Target, a histidine kinase (possibly a single domain of it) from the Rhizobium/Agrobacterium group: MQSIHRPDGDPTLDNAVEAIRPSFDDLVSLANVRVEAAAGPDMPEVFVALARRAESMGWTLDVAEEAIRKLAHELLGARGAFLD

Starting design, a 93-residue minibinder: SEAKEILQNKIAYAIFLALDFEDNPNNKEILEEIKDSAKHLIKFVFKYFPGVDKKKFKKAYKAIKKAIKKGDPKKIKKAIMKLKGLVEEIMAQ

The two are predicted to dock like this:
């Protein structure tokens, strides 16, 4: 069961990334969504919903969205863009 | 196709809602959102993919409603993943 951790201490981007990572990984794995769109300017509705879930746990929406973009970029970087 | 892209986004959203309810089983509002997302997805399928086996989709919707009535997060996720399987059949065409 993956839950987004509430902010504990400083609500930094790096802390948000680690709080959201388990939910992001589950969503990507189970829903077969293309992460390229999450890294771009028009974030898909499913990732906006994930950001709003993080917001309900205490993160700001701006930080949550940026954390999701960072997670998407990390996945693309680790793959060396060969997914394309 | 644009219709396949939209369908993929609709099933991803339904899966997100099922995962969200599993993490938040006290939030019963998510149950109505799950039901609505599945209904909208199936209506979209019947409109834009008329060659599908409509009986399979209607059965999947009934199973989703039954799981929602029980309020069991694992049964709901399982029912949504069956709907995902039907969507995957469309994507493979």
């Amino acid at each position: 069961m993956q839950s987004i951790h509430r902010p504990d201490g400083d609500p930094t981007l790096d802390n948000a990334v680690e709080a959201i990572r388990p939910s992001f990984d589950d969503l990507v794995s189970l829903a077969n969504v293309r992460v390229e769109a999450a890294a771009g300017p028009d974030m898909p509705e499913v990732f906006v919903a994930l950001a709003r879930r993080a917001e309900s746990m205490g993160w700001t929406l701006d930080v949550a969205e940026e954390a999701i973009r960072k997670l998407a970029h990390e996945l693309l970087g680790a793959r060396g863009a060969f997914l394309d | 196709s644009e219709a396949k892209e939209i369908l993929q986004n609709k099933i991803a959203y339904a899966i997100f809602l099922a995962l969200d309810f599993e993490d938040n089983p006290n939030n019963k509002e998510i149950l109505e959102e799950i039901k609505d997302s599945a209904k909208h997805l199936i209506k979209f399928v019947f409109k834009y993919f008329p060659g599908v086996d409509k009986k399979k989709f209607k059965k999947a919707y009934k199973a989703i409603k039954k799981a929602i009535k029980k309020g069991d997060p694992k049964k709901i996720k399982k029912a949504i993943m069956k709907l995902k399987g039907l969507v995957e059949e469309i994507m493979a065409q």

The target site comprised nonpolar residues (L27, L30, A31, V46, A49 and L50) together with the N-terminus and polar residues including D26, N32, R34, E45 and R53. The binder met it mainly through helix 1, with contributions from the following loop and helix 4. All structures and outcomes described here were computed predictions, not experimental results. Each design was made from, and compared with, the best one so far, termed the reference.

The variant with I to Q at position 11 (helix 1) and E to D at position 88 (helix 4) showed better predicted binding and became the reference. Position 11 had no stable target contact before or after, position 88 still only grazed target N32, and binder Q8 lost its hydrogen bond to the target A31 backbone. The contacts did not explain the gain.

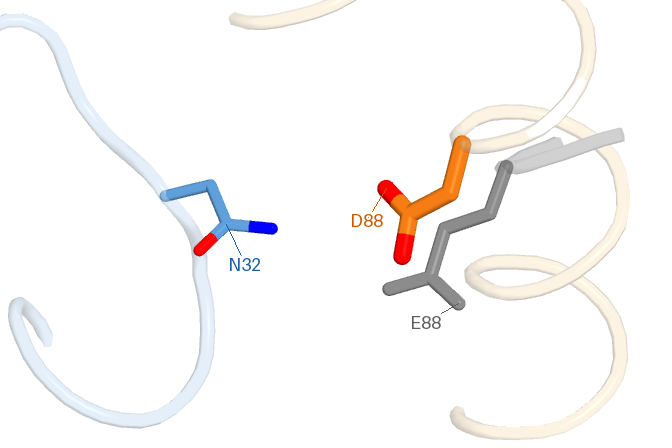
E to D at position 88 with target N32, showing the old side chain in gray, the new in orange and the target residue in blue. Throughout, dashed lines are the polar contacts of just the one model drawn; only those that persist from model to model count as bonds in the text.

When Y to E at position 13 (helix 1) was applied, predicted binding went down. The tyrosine had rested against target A49, whereas glutamate found no lasting partner. Losing the ring's packing, and perhaps placing an acid near target E45, could account for the decline.

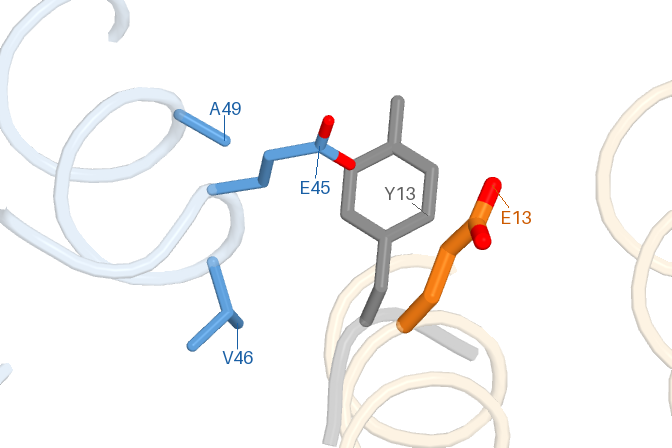
Y to E at position 13, with target E45, V46 and A49.

For N to E at position 27, in the loop after helix 1, predicted affinity improved greatly, and the change was kept. Asparagine had made no stable contact, but glutamate formed a salt bridge with target R53, already the partner of binder D20. This charge pairing apparently outweighed the loss of binder N24's hydrogen bond to the same arginine.

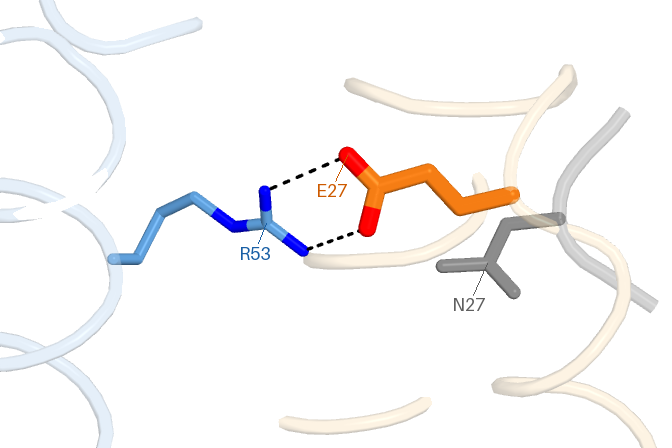
N to E at position 27, with target R53.

The design combining Y to H at position 13 and F to M at position 16 showed much poorer predicted binding. In the reference, these helix 1 rings had covered target E45 (position 13) and V46, A49 and L50 (position 16). The variant could not be placed reliably on the target, suggesting that at least one of the original rings helped seat the helix.

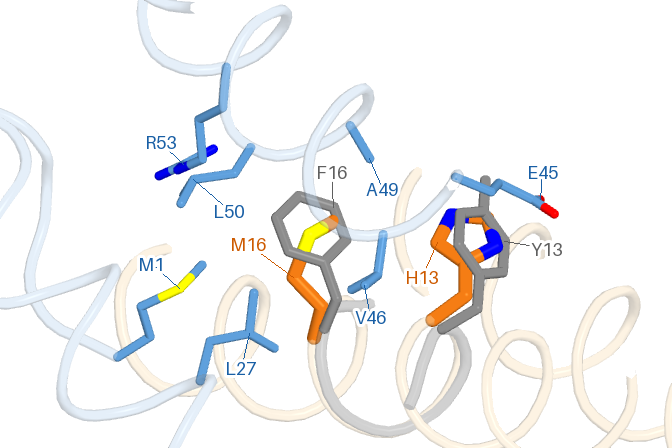
Y to H at position 13 and F to M at position 16, with target residues including E45, V46, A49 and L50.

With N to D at position 9 (helix 1) and E to K at position 32 (helix 2), modelled binding went up, and both changes were carried forward. Previously unengaged, position 9 now formed a salt bridge with target R34. Binder E5 also met that arginine, and binder Q11 gained packing against target A31 and a hydrogen bond to the target N32 backbone. Binder position 32 remained out of contact, making the aspartate the likelier contributor, although it was not tested alone.

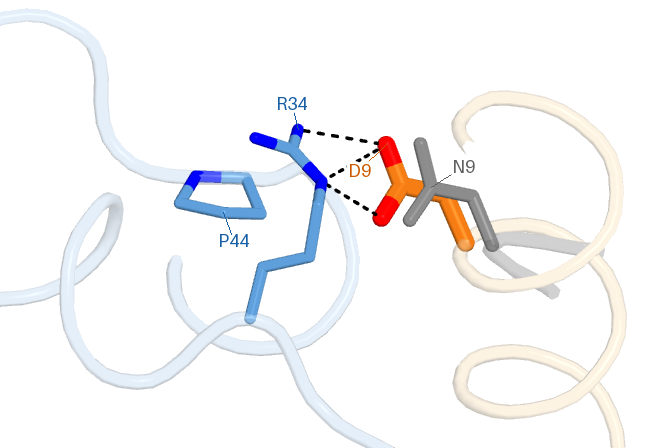
N to D at position 9, with target R34 and P44.

For D to N at position 9 with E to N at position 27, computed affinity declined sharply. These reversions to neutral amides removed their salt bridges to target R34 and R53, and contacts made by binder E5 and Q11 also disappeared. The result supported a role for charge pairing without separating the two positions.

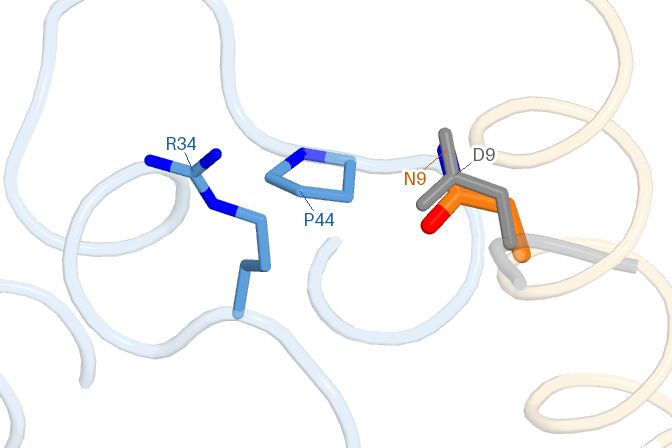
D to N at position 9, with target R34 and P44.

The variant with F to Y at position 16 and D to N at position 20, both in helix 1, showed far poorer predicted binding. Tyrosine preserved the ring's packing and added a hydrogen bond to the target A49 backbone, while asparagine gave up the salt bridge to target R53. The lost charge was a plausible cause, but a cost of burying the hydroxyl could not be excluded.

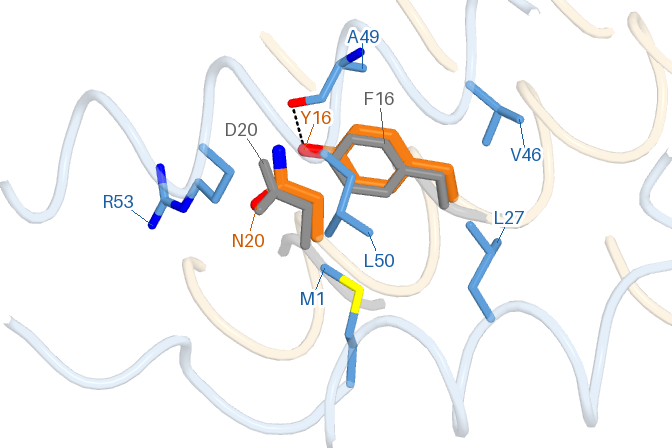
F to Y at position 16 and D to N at position 20, with target residues including V46, A49, L50 and R53.

When Q to K at position 8 (helix 1) was applied, predicted binding stayed about flat, and the reference was retained. Lysine still lay against target N32 but lacked glutamine's hydrogen bond to its backbone, suggesting that this bond contributed little.

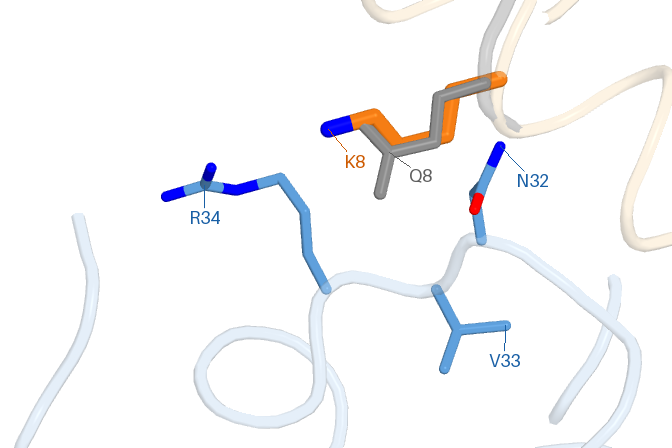
Q to K at position 8, with target N32, V33 and R34.

For D to V at position 23 (helix 1) with E to D at position 27, predicted affinity declined. Valine extended the contact at target S3 to M1 and Q2, and position 27 kept its salt bridge with target R53. Elsewhere, binder L19 lost contact with target D26, and binder K84 with target L30. The shorter acid may have reached the arginine less comfortably, but either change could have been responsible.

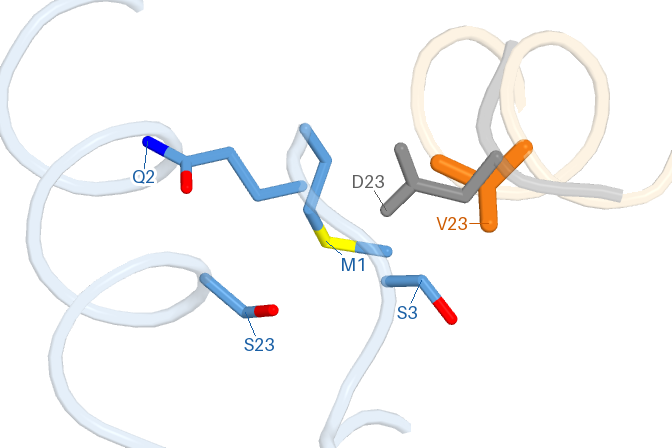
D to V at position 23, with target M1, Q2, S3 and S23.

The variant with Q to N at position 8 showed essentially unchanged computed binding and was not kept. The shorter amide reproduced both the packing and the backbone hydrogen bond at target N32.

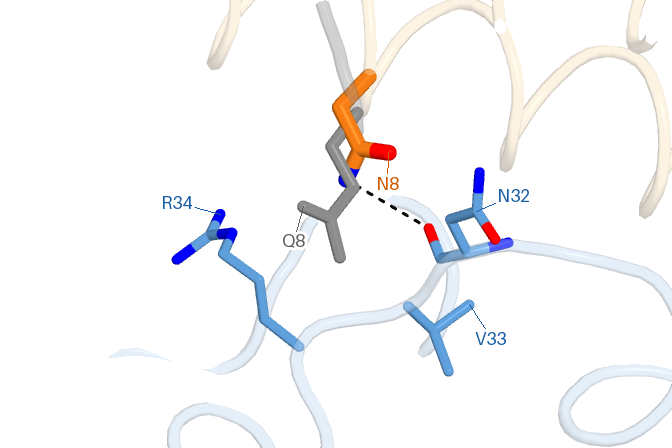
Q to N at position 8, with target N32, V33 and R34.

When A to I at position 12 (helix 1) and K to Q at position 84 (helix 4) were applied, predicted binding fell steeply. Alanine had sat against target V46 and lysine along target L30 and A31, but the variant had no dependable bound arrangement. Isoleucine may have been too bulky for the space beside V46, although losing the lysine could also have mattered.

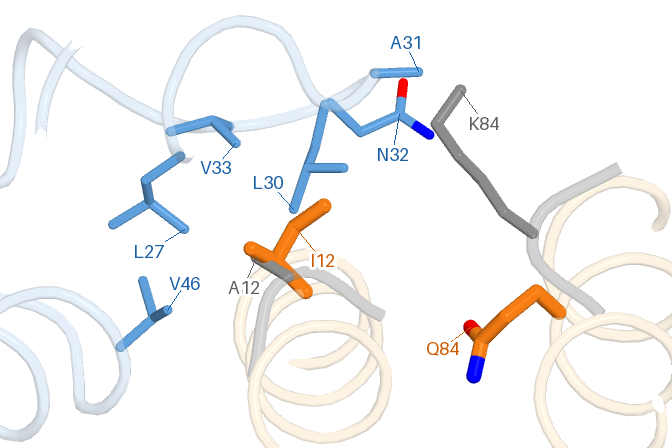
A to I at position 12 and K to Q at position 84, with target residues including L30, A31 and V46.

For I to V at position 15 (helix 1), modelled affinity held roughly steady, and the reference stood. Valine covered target L30 and A31 as isoleucine had, so a slightly smaller branched side chain appeared sufficient for this nonpolar patch.

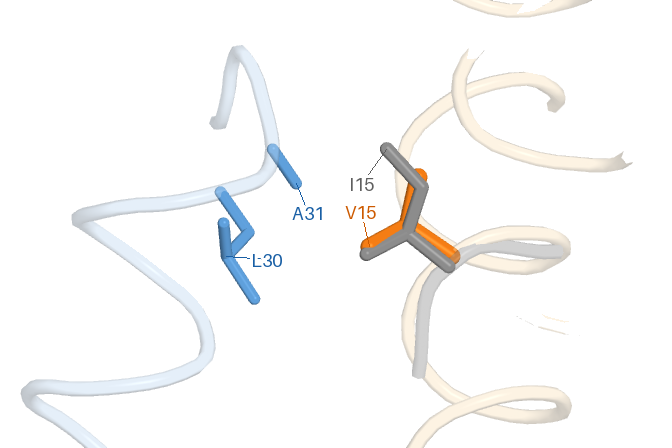
I to V at position 15, with target L30 and A31.

The design with I to K at position 15 and L to K at position 19 (helix 1) showed much poorer predicted binding. Isoleucine had contacted target L30 and A31, and leucine target D26, L27 and L30. With the lysines, the binder's placement became uncertain, probably because burying charged groups against this largely nonpolar surface was costly.

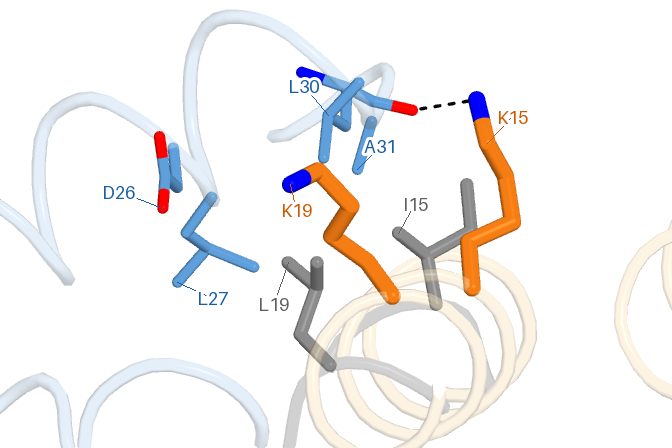
I to K at position 15 and L to K at position 19, with target D26, L27, L30 and A31.

With D to A at position 23 and N to H at position 24 (loop), computed binding stayed about level, and neither change was kept. Position 23 traded target S3 for M1. Whereas asparagine had only brushed target R53, histidine lay against target R53 and M57 and formed a hydrogen bond to target S3. These added contacts brought no evident net benefit.

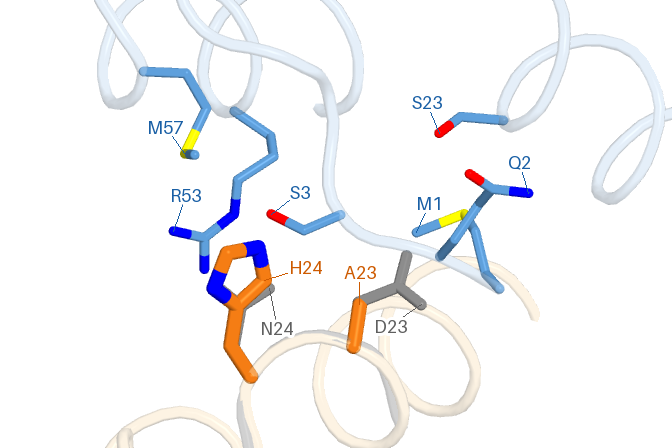
D to A at position 23 and N to H at position 24, with target residues including M1, S3, R53 and M57.

For Q to S at position 11 with A to Y at position 12, predicted affinity declined greatly. Glutamine had engaged target A31 and N32, and alanine target V46, but no reliable complex emerged for the variant. Crowding by a larger residue at position 12 was again a reasonable inference, though it could not be separated from the loss of the glutamine.

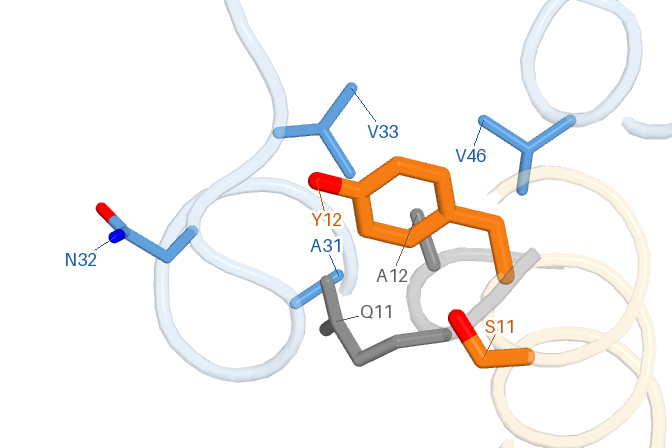
Q to S at position 11 and A to Y at position 12, with target A31, N32, V33 and V46.

The variant with I to L at position 15 and E to Q at position 27 showed far poorer modelled binding. Leucine still covered target L30 and A31, but glutamine lost the salt bridge to target R53, and binder Q11 came away from target A31 and N32. Because glutamine resembles glutamate in size, the missing charge seemed the likelier cause, although leucine's different shape may have contributed.

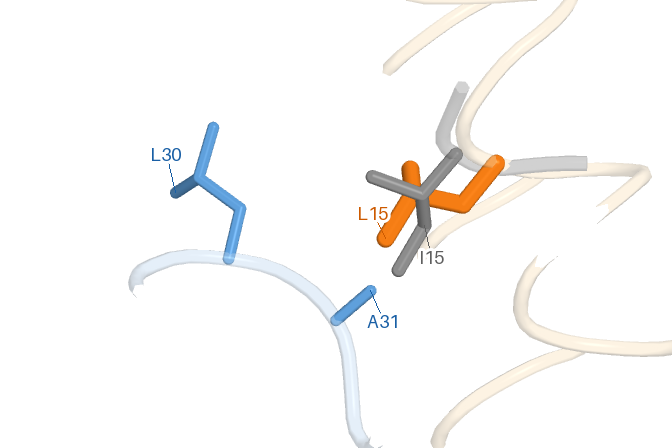
I to L at position 15, with target L30 and A31.

When E to S at position 27 and K to T at position 84 were applied, predicted binding dropped sharply. Neither short side chain stayed in contact with the target, so the glutamate's salt bridge to target R53 and the lysine's packing against target L30 and A31 were both lost. Binder Q11 also disengaged. Any of these losses could have contributed.

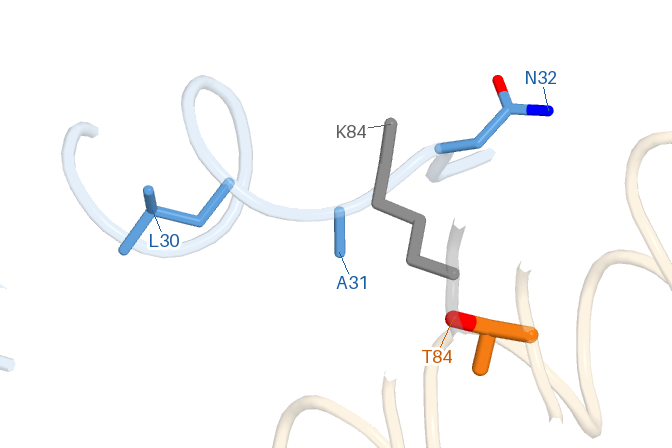
K to T at position 84, with target L30, A31 and N32.

For D to A at position 23 with N to F at position 24, computed affinity was little changed, and the reference was retained. Alanine only skimmed target M1 and S3, where aspartate had rested against S3, while phenylalanine turned a marginal contact with target R53 into packing against R53 and M57. As with histidine, a ring here seemed to be tolerated without a net gain.

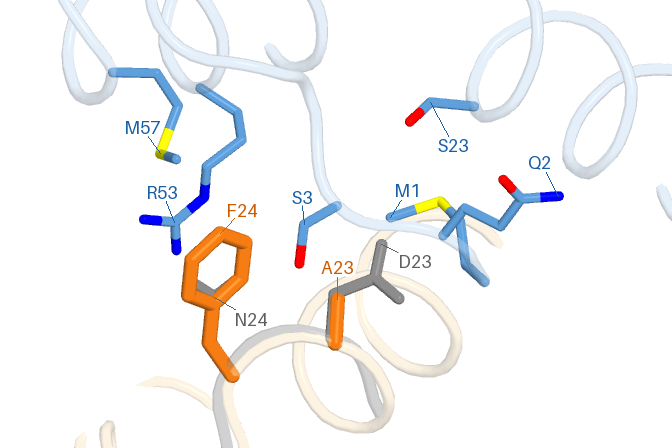
D to A at position 23 and N to F at position 24, with target residues including M1, S3, R53 and M57.

The design with E to N at position 5 (helix 1) and K to L at position 84 showed much poorer predicted binding. Asparagine remained against target R34 but offered it no opposite charge. Leucine, though nonpolar, did not reproduce lysine's packing against target L30 and A31, and binder Q11 again lost its contacts. The lysine's reach, the glutamate's charge or both may have been important.

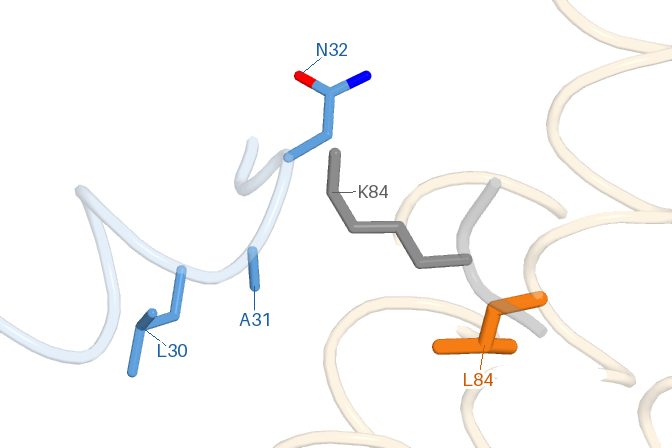
K to L at position 84, with target L30, A31 and N32.

The best design overall carried N to D at position 9, I to Q at position 11, N to E at position 27, E to K at position 32 and E to D at position 88. It was predicted to bind far better than the starting design, and its interface was modelled with confidence.

Final design: SEAKEILQDKQAYAIFLALDFEDNPNEKEILKEIKDSAKHLIKFVFKYFPGVDKKKFKKAYKAIKKAIKKGDPKKIKKAIMKLKGLVDEIMAQ

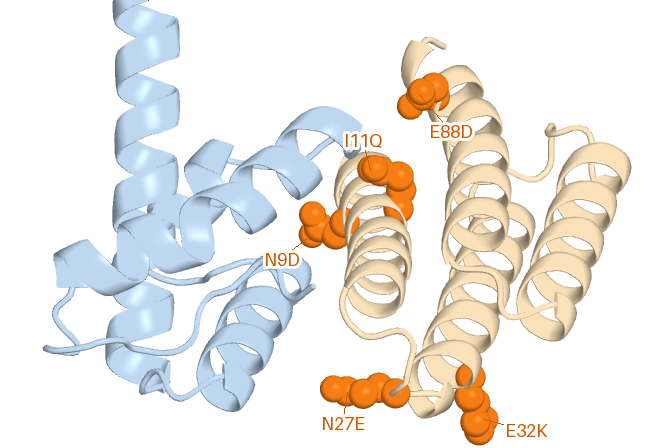
The whole final complex, with the target in pale blue, the binder in pale orange and side chains that differ from the start as orange spheres.

The predictions favored a nonpolar face on helix 1, flanked by acids that paired with two target arginines. The clearest gain came from glutamate at binder position 27, which joined binder D20 at target R53. At the other end, binder D9 and E5 met target R34, although neither was tested alone. Between them, the favored binder residues were a small A12 against target V46, aromatic Y13 against target E45 and A49, F16 over target V46, A49 and L50, isoleucine or valine at position 15 against target L30 and A31, and L19 beside target L27 and L30. Binder Q11 and the long side chain of binder K84 completed the cover of target L30 to N32. Binder positions 8, 23 and 24 tolerated some variation, and extra contacts at 23 and 24 brought no predicted gain.

The predictions disfavored glutamate at position 13. They also disfavored designs that neutralized the acids facing the arginines, shortened binder E27, enlarged binder A12, put lysines at positions 15 and 19, or replaced binder F16 or K84, though each of these findings rested on changes made in pairs.